User: The target is an Acetobacteraceae acyl-CoA thioester hydrolase of the YbgC/YbaW family.

Target sequence: MTPTEAFTHTRRITWGETDAARIGYTARFLDFAMEAVERWFQDRLGTGWYEMNVDEGIGTPFVHVQMDFRSPVTPRDTLTSTVRLARLGGSSLRFAVVGRVGERLAYEAELVCAFVDTARMKPIPAPDRYRPALEAEAALASG

Starting minibinder: GKTMYLFLPGIEPQPSSPIINEAISEALARGITVSLEVEPAEKEMTDEEIRAAIEEAMKEAEAQ

Predicted structure:
């Protein structure tokens, strides 16, 4: 069986997503990267963050973000973000996210989140119900 | 190329700050790429601390 294609999320920047002026477009890449990761959760794990929090009492707060901003993106551009689960830890997930406009590199990011019990805000092991999918995704990243 | 390295401990990893957004946009407009690293801490950075970190990082980038 060949690995599934890397998950991608494509969007245009709306004017309402700019900060104060047109010059804020590039800085919203972190918001865009986090959006792409949530869409990855929906697609690969079958759940979004709201449902995880409300229905399961589980959160995945980000605990570390590193992002390289390579070139600006404007509302005329279509941004494609590719999400890969680079590492599955005991309670943590490390995502590699790359944003492109066509072939032009816009950003590269590493985002780390951890599964927590929302009632106590304490780390918990990755839930068993998600483990098969998480292990499969992490195996694709190492291939 | 020149890179501005900006490490901001004590900011939630969702930097919607107008100060940070403007700094990144300005750097890119000058052809300077930005490497941003954020992580939460018990005490959040104030706007003044963020502004100072940006000034220092930009000065260092321009000196490259």
């Amino acid at each position: 069986m060949t690995p599934t294609e890397a998950f991608t999320h494509t969007r245009r920047i709306t004017w309402g997503e700019t900060d104060a002026a047109r010059i804020g477009y590039t800085a919203r890449f972190l918001d865009f990267a986090m959006e792409a990761v949530e869409r990855w959760f929906q697609d690969r794990l079958g759940t979004g963050w709201y449902e995880m929090n409300v229905d399961e009492g589980i959160g995945t707060p980000f605990v570390h973000v590193q992002m390289d901003f390579r070139s600006p993106v404007t509302p005329r551009d279509t941004l494609t973000s590719t999400v890969r689960l680079a590492r599955l830890g005991g309670s943590s997930l490390r995502f590699a996210v790359v944003g492109r406009v066509g072939e032009r590199l816009a950003y590269e990011a590493e985002l780390v989140c951890a599964f927590v019990d929302t009632a106590r805000m304490k780390p918990i092991p990755a839930p068993d119900r998600y483990r098969p999918a998480l292990e499969a995704e992490a195996a694709l990243a190492s291939g | 190329g020149k890179t501005m390295y900006l490490f901001l401990p004590g900011i939630e990893p969702q930097p919607s700050s107008p100060i940070i957004n403007e700094a990144i946009s300005e750097a890119l407009a000058r052809g300077i790429t930005v490497s941003l690293e954020v992580e939460p801490a018990e005490k959040e950075m104030t706007d003044e601390e963020i502004r100072a970190a940006i000034e220092e990082a930009m000065k260092e980038a321009e000196a490259q």

All structures and binding effects here are computed, not measured.

The first trial is E37T. Binder Glu37 hydrogen-bonds to target His64 and packs against it and Gln66. Does the mutation strengthen binding?

Reply: No, predicted binding stays about the same, so the parent stands. Thr37 only grazes the target, but binder Glu39 picks up a hydrogen bond to His64, perhaps compensating.

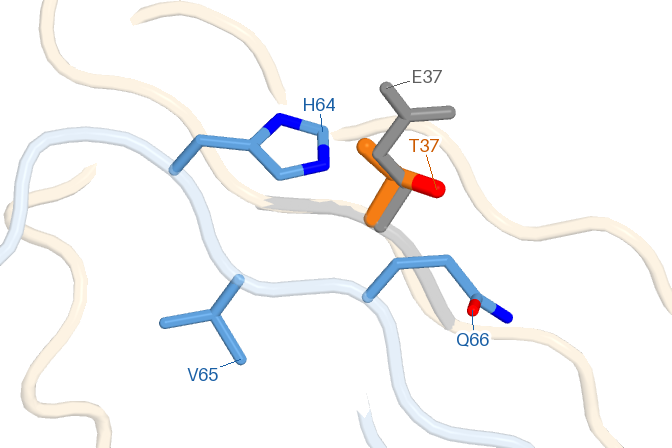
E37T beside target His64, Val65 and Gln66, with the old side chain gray, the new one orange and target residues blue. These views use one predicted model apiece and draw its polar contacts as dashes; the text follows the consensus of the predictions, so the two can differ.

User: Binder Leu36, on the second strand, makes a backbone hydrogen bond with target Met67 and packs against Phe69. Would L36E bind better or worse?

Reply: Far worse, by prediction. No reliable binding pose emerges, probably because a charge is costly to bury against this hydrophobic surface.

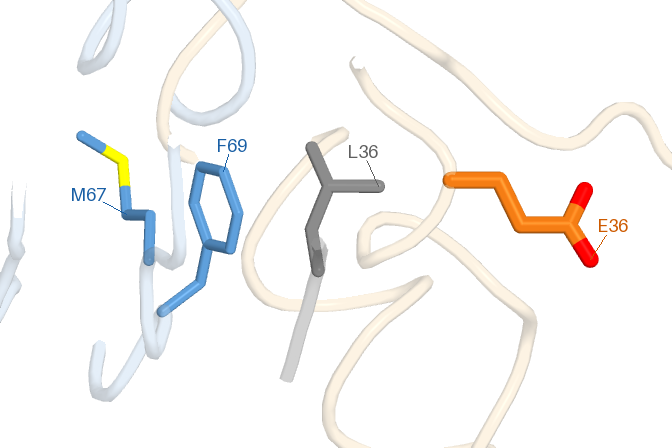
L36E laid onto the parent's pose, with target Met67 and Phe69.

User: Binder Arg30 has no lasting target contact, while Ser35 hydrogen-bonds to target Gln66 and Asp68. Is R30Q/S35H beneficial?

Reply: Yes, it is predicted to help, and it becomes the parent. His35 packs against both residues and hydrogen-bonds to Asp68, while Gln30 makes no lasting contact. Binder Glu26 also gains a salt bridge to target Arg22. Neither mutation can be credited alone.

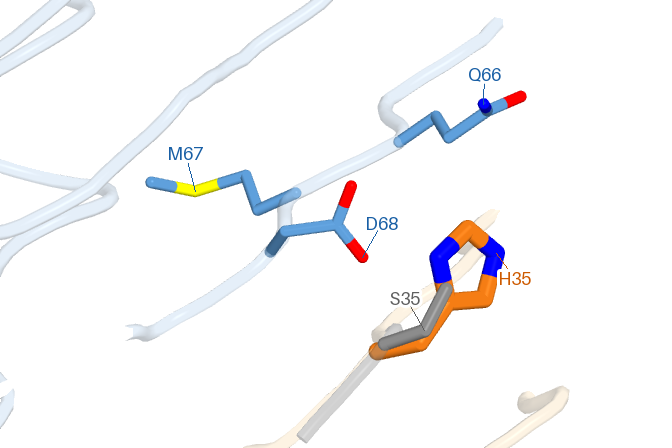
S35H with target Gln66, Met67 and Asp68.

User: In this parent, loop residue Pro15 has no stable hold on the target. Before I order P15K, does it hurt binding?

Reply: No, it is predicted to help greatly and is carried forward. Lys15 merely brushes target Asp31, but binder Pro13 and Gln14 now pack against target Phe62. Replacing the rigid proline may let the loop settle better.

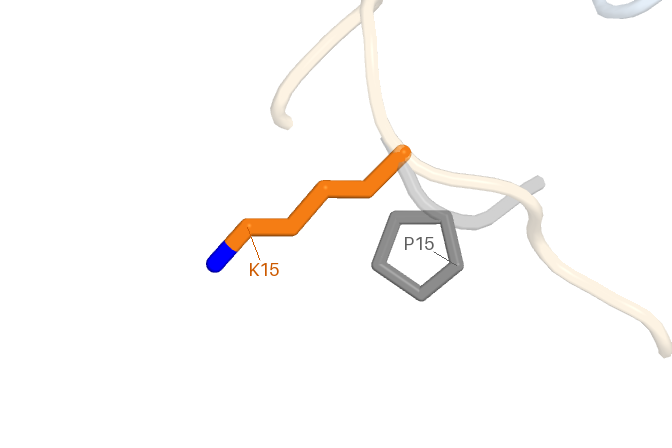
P15K, with no target residue close enough to draw.

User: Binder Gln14 rests against target Met34 and Phe62. What does Q14V do to affinity?

Reply: It lowers predicted affinity sharply. The pose shifts, Val14 meets target Leu30 instead, and binder Pro13 loses target Phe62 and Val65. Short, branched valine apparently cannot hold the loop as glutamine does.

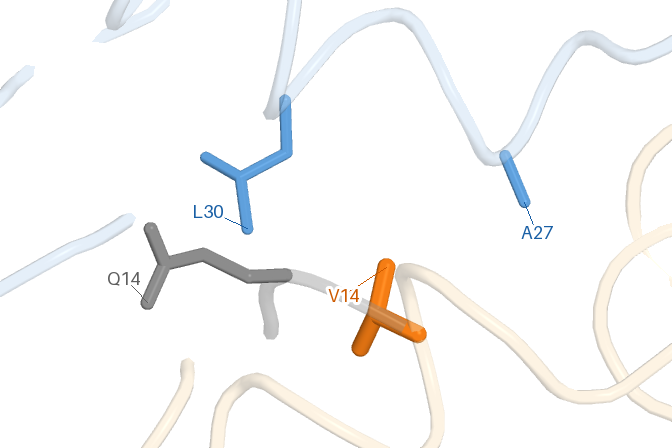
Q14V with target Ala27 and Leu30, the old binder laid onto the new pose.

User: Back to binder Leu36, which contacts target Met67 and Phe69. Is binding preserved, improved or reduced by L36Y?

Reply: Reduced, in the predictions. Tyr36 keeps those contacts and adds target Val65, but binder Asn21 loses target Arg28. The ring may fit less comfortably than leucine.

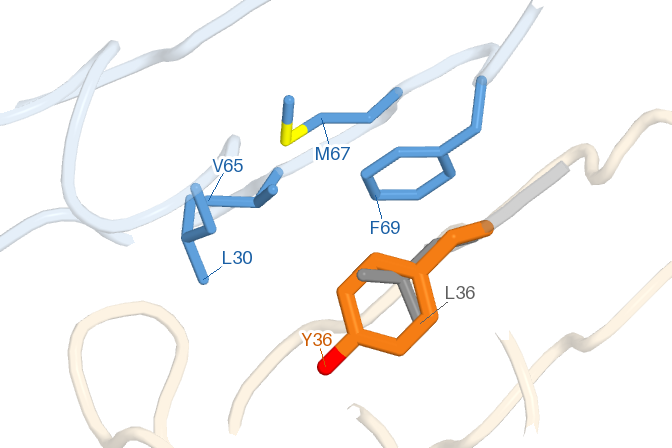
L36Y with target Leu30, Val65, Met67 and Phe69.

User: Binder Pro13 packs against target Phe62 and Val65. Does P13L strengthen binding?

Reply: No, predicted binding gets much weaker. Leu13 touches the same residues, though binder Ser25 loses a hydrogen bond to target Ala27's backbone. The contacts explain little; proline's rigidity may matter here.

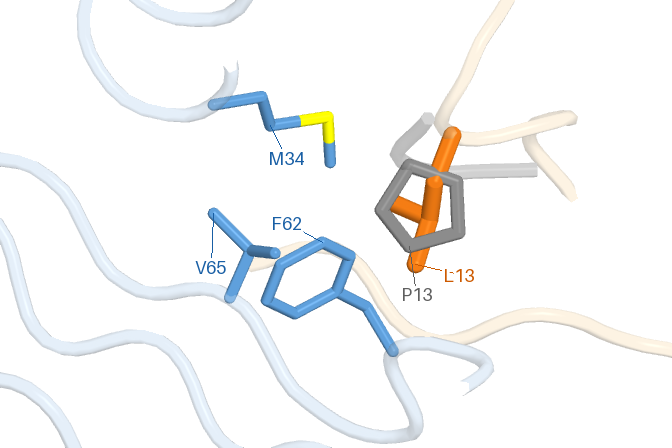
P13L with target Met34, Phe62 and Val65.

User: Binder Val34 packs against target Phe69 and makes a backbone hydrogen bond with it. Would V34A bind better or worse?

Reply: Better, as modelled, making it the new parent. Ala34 keeps both interactions, binder Ala29 gains target Tyr25, and binder Leu28 loses target Arg70. A smaller side chain may let the neighboring helix seat differently.

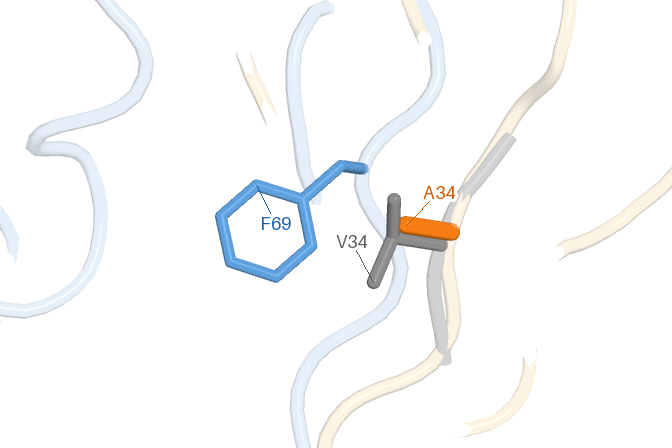
V34A with target Phe69.

User: Can L36W be regarded as beneficial, given that binder Leu36 sits against target Met67 and Phe69?

Reply: No, it is predicted to be strongly detrimental. Trp36 packs against target Leu30, Val65, Met67 and Phe69, but binder Val38 loses its packing on Val65. As with tyrosine, extra bulk seems to disturb the fit despite touching more.

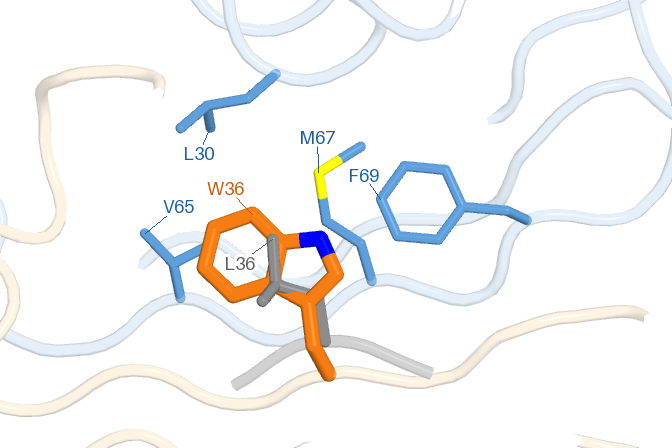
L36W with target Leu30, Val65, Met67 and Phe69.

User: Binder Glu37 now packs against target Gln66. Would E37D hurt binding?

Reply: No, it is predicted to be essentially neutral, and the parent stays. Asp37 packs against and hydrogen-bonds to target His64 instead. Together with the threonine result, this suggests a tolerant position.

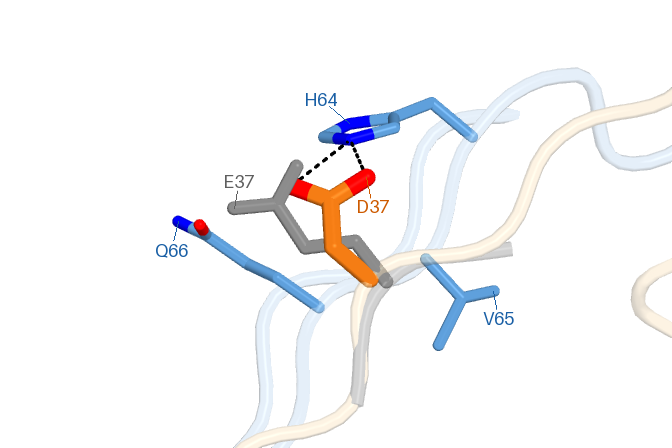
E37D with target His64, Val65 and Gln66.

User: Leu28, on the binder's first helix, packs against target Phe69, Ser71 and Pro72. Tell me what L28V does to affinity.

Reply: Computed affinity drops steeply. Val28 keeps those partners, but binder Ile24, Ala29 and Thr33 lose target Ala27, Tyr25 and Arg70, respectively. Valine's shorter reach and poorer helix propensity may unsettle this region.

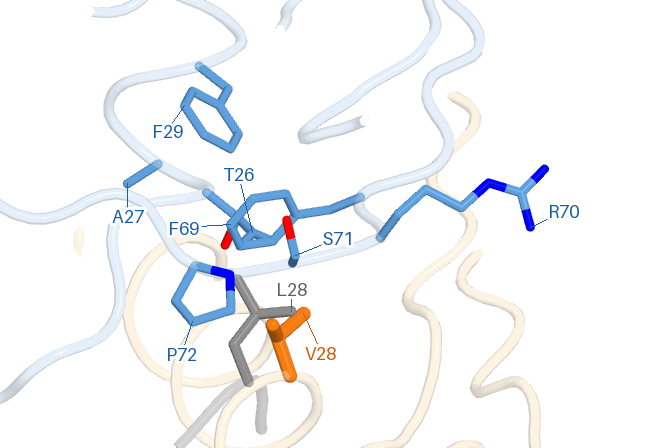
L28V with nearby target residues, including Phe69, Ser71 and Pro72.

User: Binder Ala29 touches target Tyr25. Is binding preserved, improved or reduced by A29L?

Reply: Predicted binding is preserved, and the parent is unchanged. Leu29 reaches target Ile23 as well as Tyr25, so there appears to be room, but little reward for filling it.

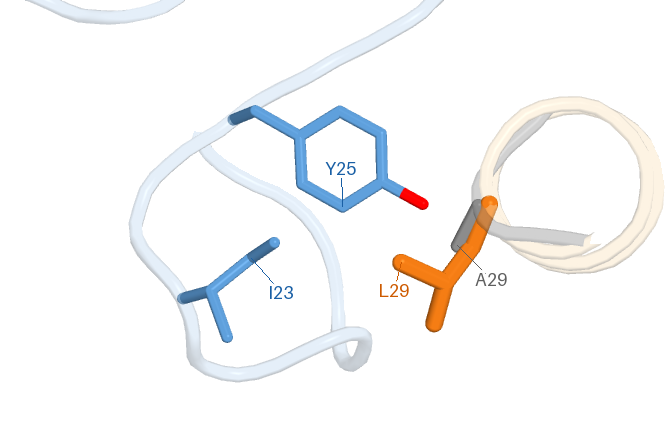
A29L with target Ile23 and Tyr25.

User: Pro9, on the binder's first strand, has no consistent target contact. Does P9D strengthen binding?

Reply: Yes, predicted binding strengthens, and this becomes the parent. Asp9 makes no consistent contact either, but binder Glu39 now packs against and hydrogen-bonds to target His64. The effect is presumably indirect, perhaps through a relaxed strand.

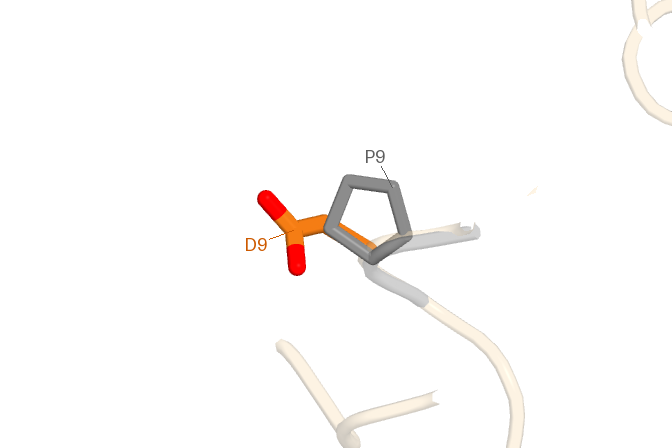
P9D, with no target residue near enough to draw.

User: Binder Asn21 packs against target Arg28. Would N21D bind better or worse?

Reply: Neither; it is predicted to be about the same and is not kept. Asp21 stays against Arg28 but lies near target Asp31, so attraction and repulsion may cancel.

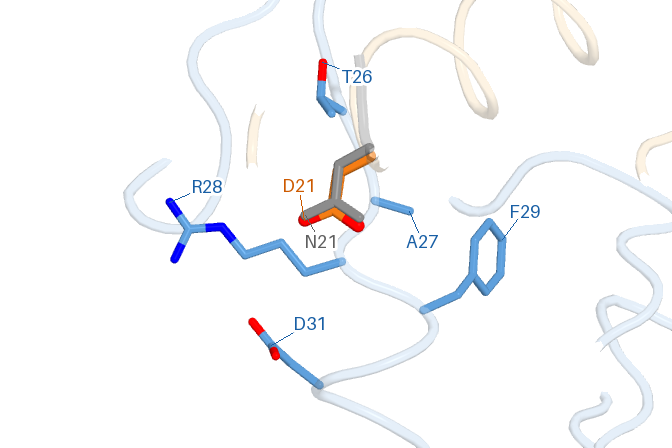
N21D with nearby target residues, including Arg28 and Asp31.

User: Binder Glu26 has no persistent target contact in this parent. Is E26R beneficial?

Reply: No, it is inconsequential in the predictions, so Glu26 stays. Arg26 finds no partner either, suggesting the earlier salt bridge to target Arg22 is dispensable.

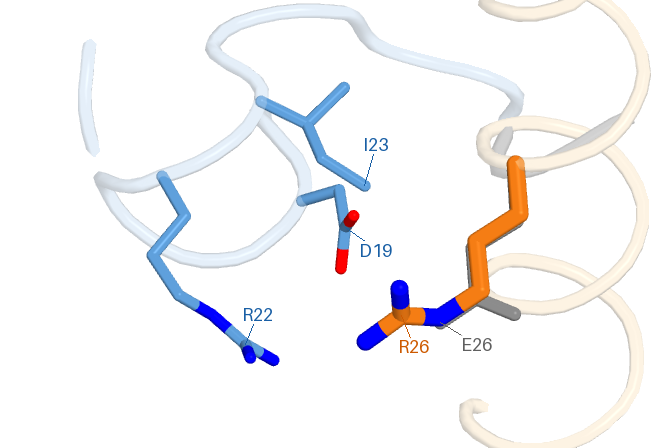
E26R with target Asp19, Arg22 and Ile23.

User: Binder Ala29 touches target Tyr25, while Val38 packs against target Val65 and hydrogen-bonds to its backbone. Does A29Q/V38N hurt binding?

Reply: Yes, predicted binding suffers badly. Gln29 loses Tyr25, and Asn38 keeps the backbone bond but loses the packing. Polar groups plausibly suit these hydrophobic contacts poorly, though the mutations' effects cannot be separated.

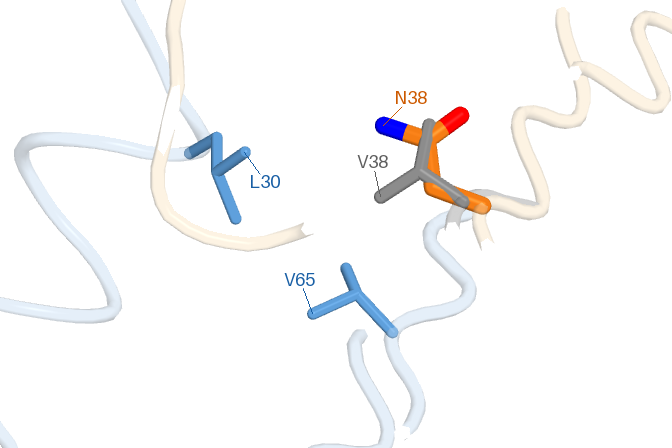
V38N with target Leu30 and Val65.

User: Which design is best overall, and what does this target want?

Reply: The best carries P9D/P15K/R30Q/V34A/S35H and is predicted to bind far better than the start, with a confidently modelled interface.

Final sequence: GKTMYLFLDGIEPQKSSPIINEAISEALAQGITAHLEVEPAEKEMTDEEIRAAIEEAMKEAEAQ

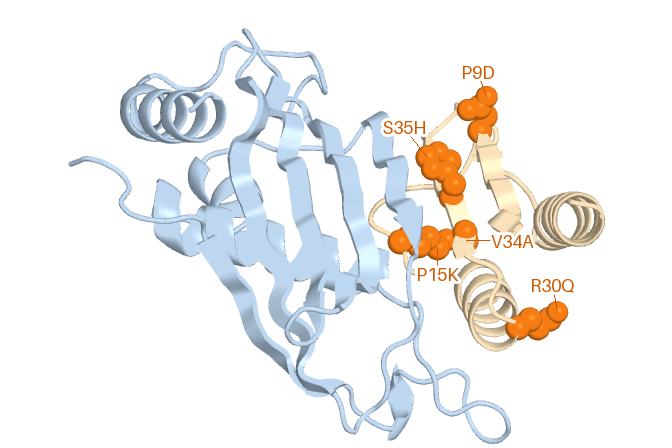
The final complex, with the target pale blue, the binder pale orange and side chains that differ from the start as orange spheres.

The predictions favor a binder strand whose positions 34, 36 and 38 pair through their backbones with target Phe69, Met67 and Val65. Its packing side chains do best hydrophobic and modest in size: alanine at 34, leucine at 36 and probably valine at 38. Polar His35 and Glu39 hydrogen-bond to target Asp68 and His64.

Flanking that strand, they favor binder Leu28 against target Phe69, Ser71 and Pro72, and binder Pro13 and Gln14 against target Phe62. Proline is preferred to leucine at 13, whereas aspartate at 9 and lysine at 15 both beat proline. Binder positions 21, 26 and 37 tolerate the changes tried, and 29 accepts leucine.

The predictions argue against glutamate or large aromatics at binder position 36, valine at 14 or 28, and the polar pair Gln29 and Asn38.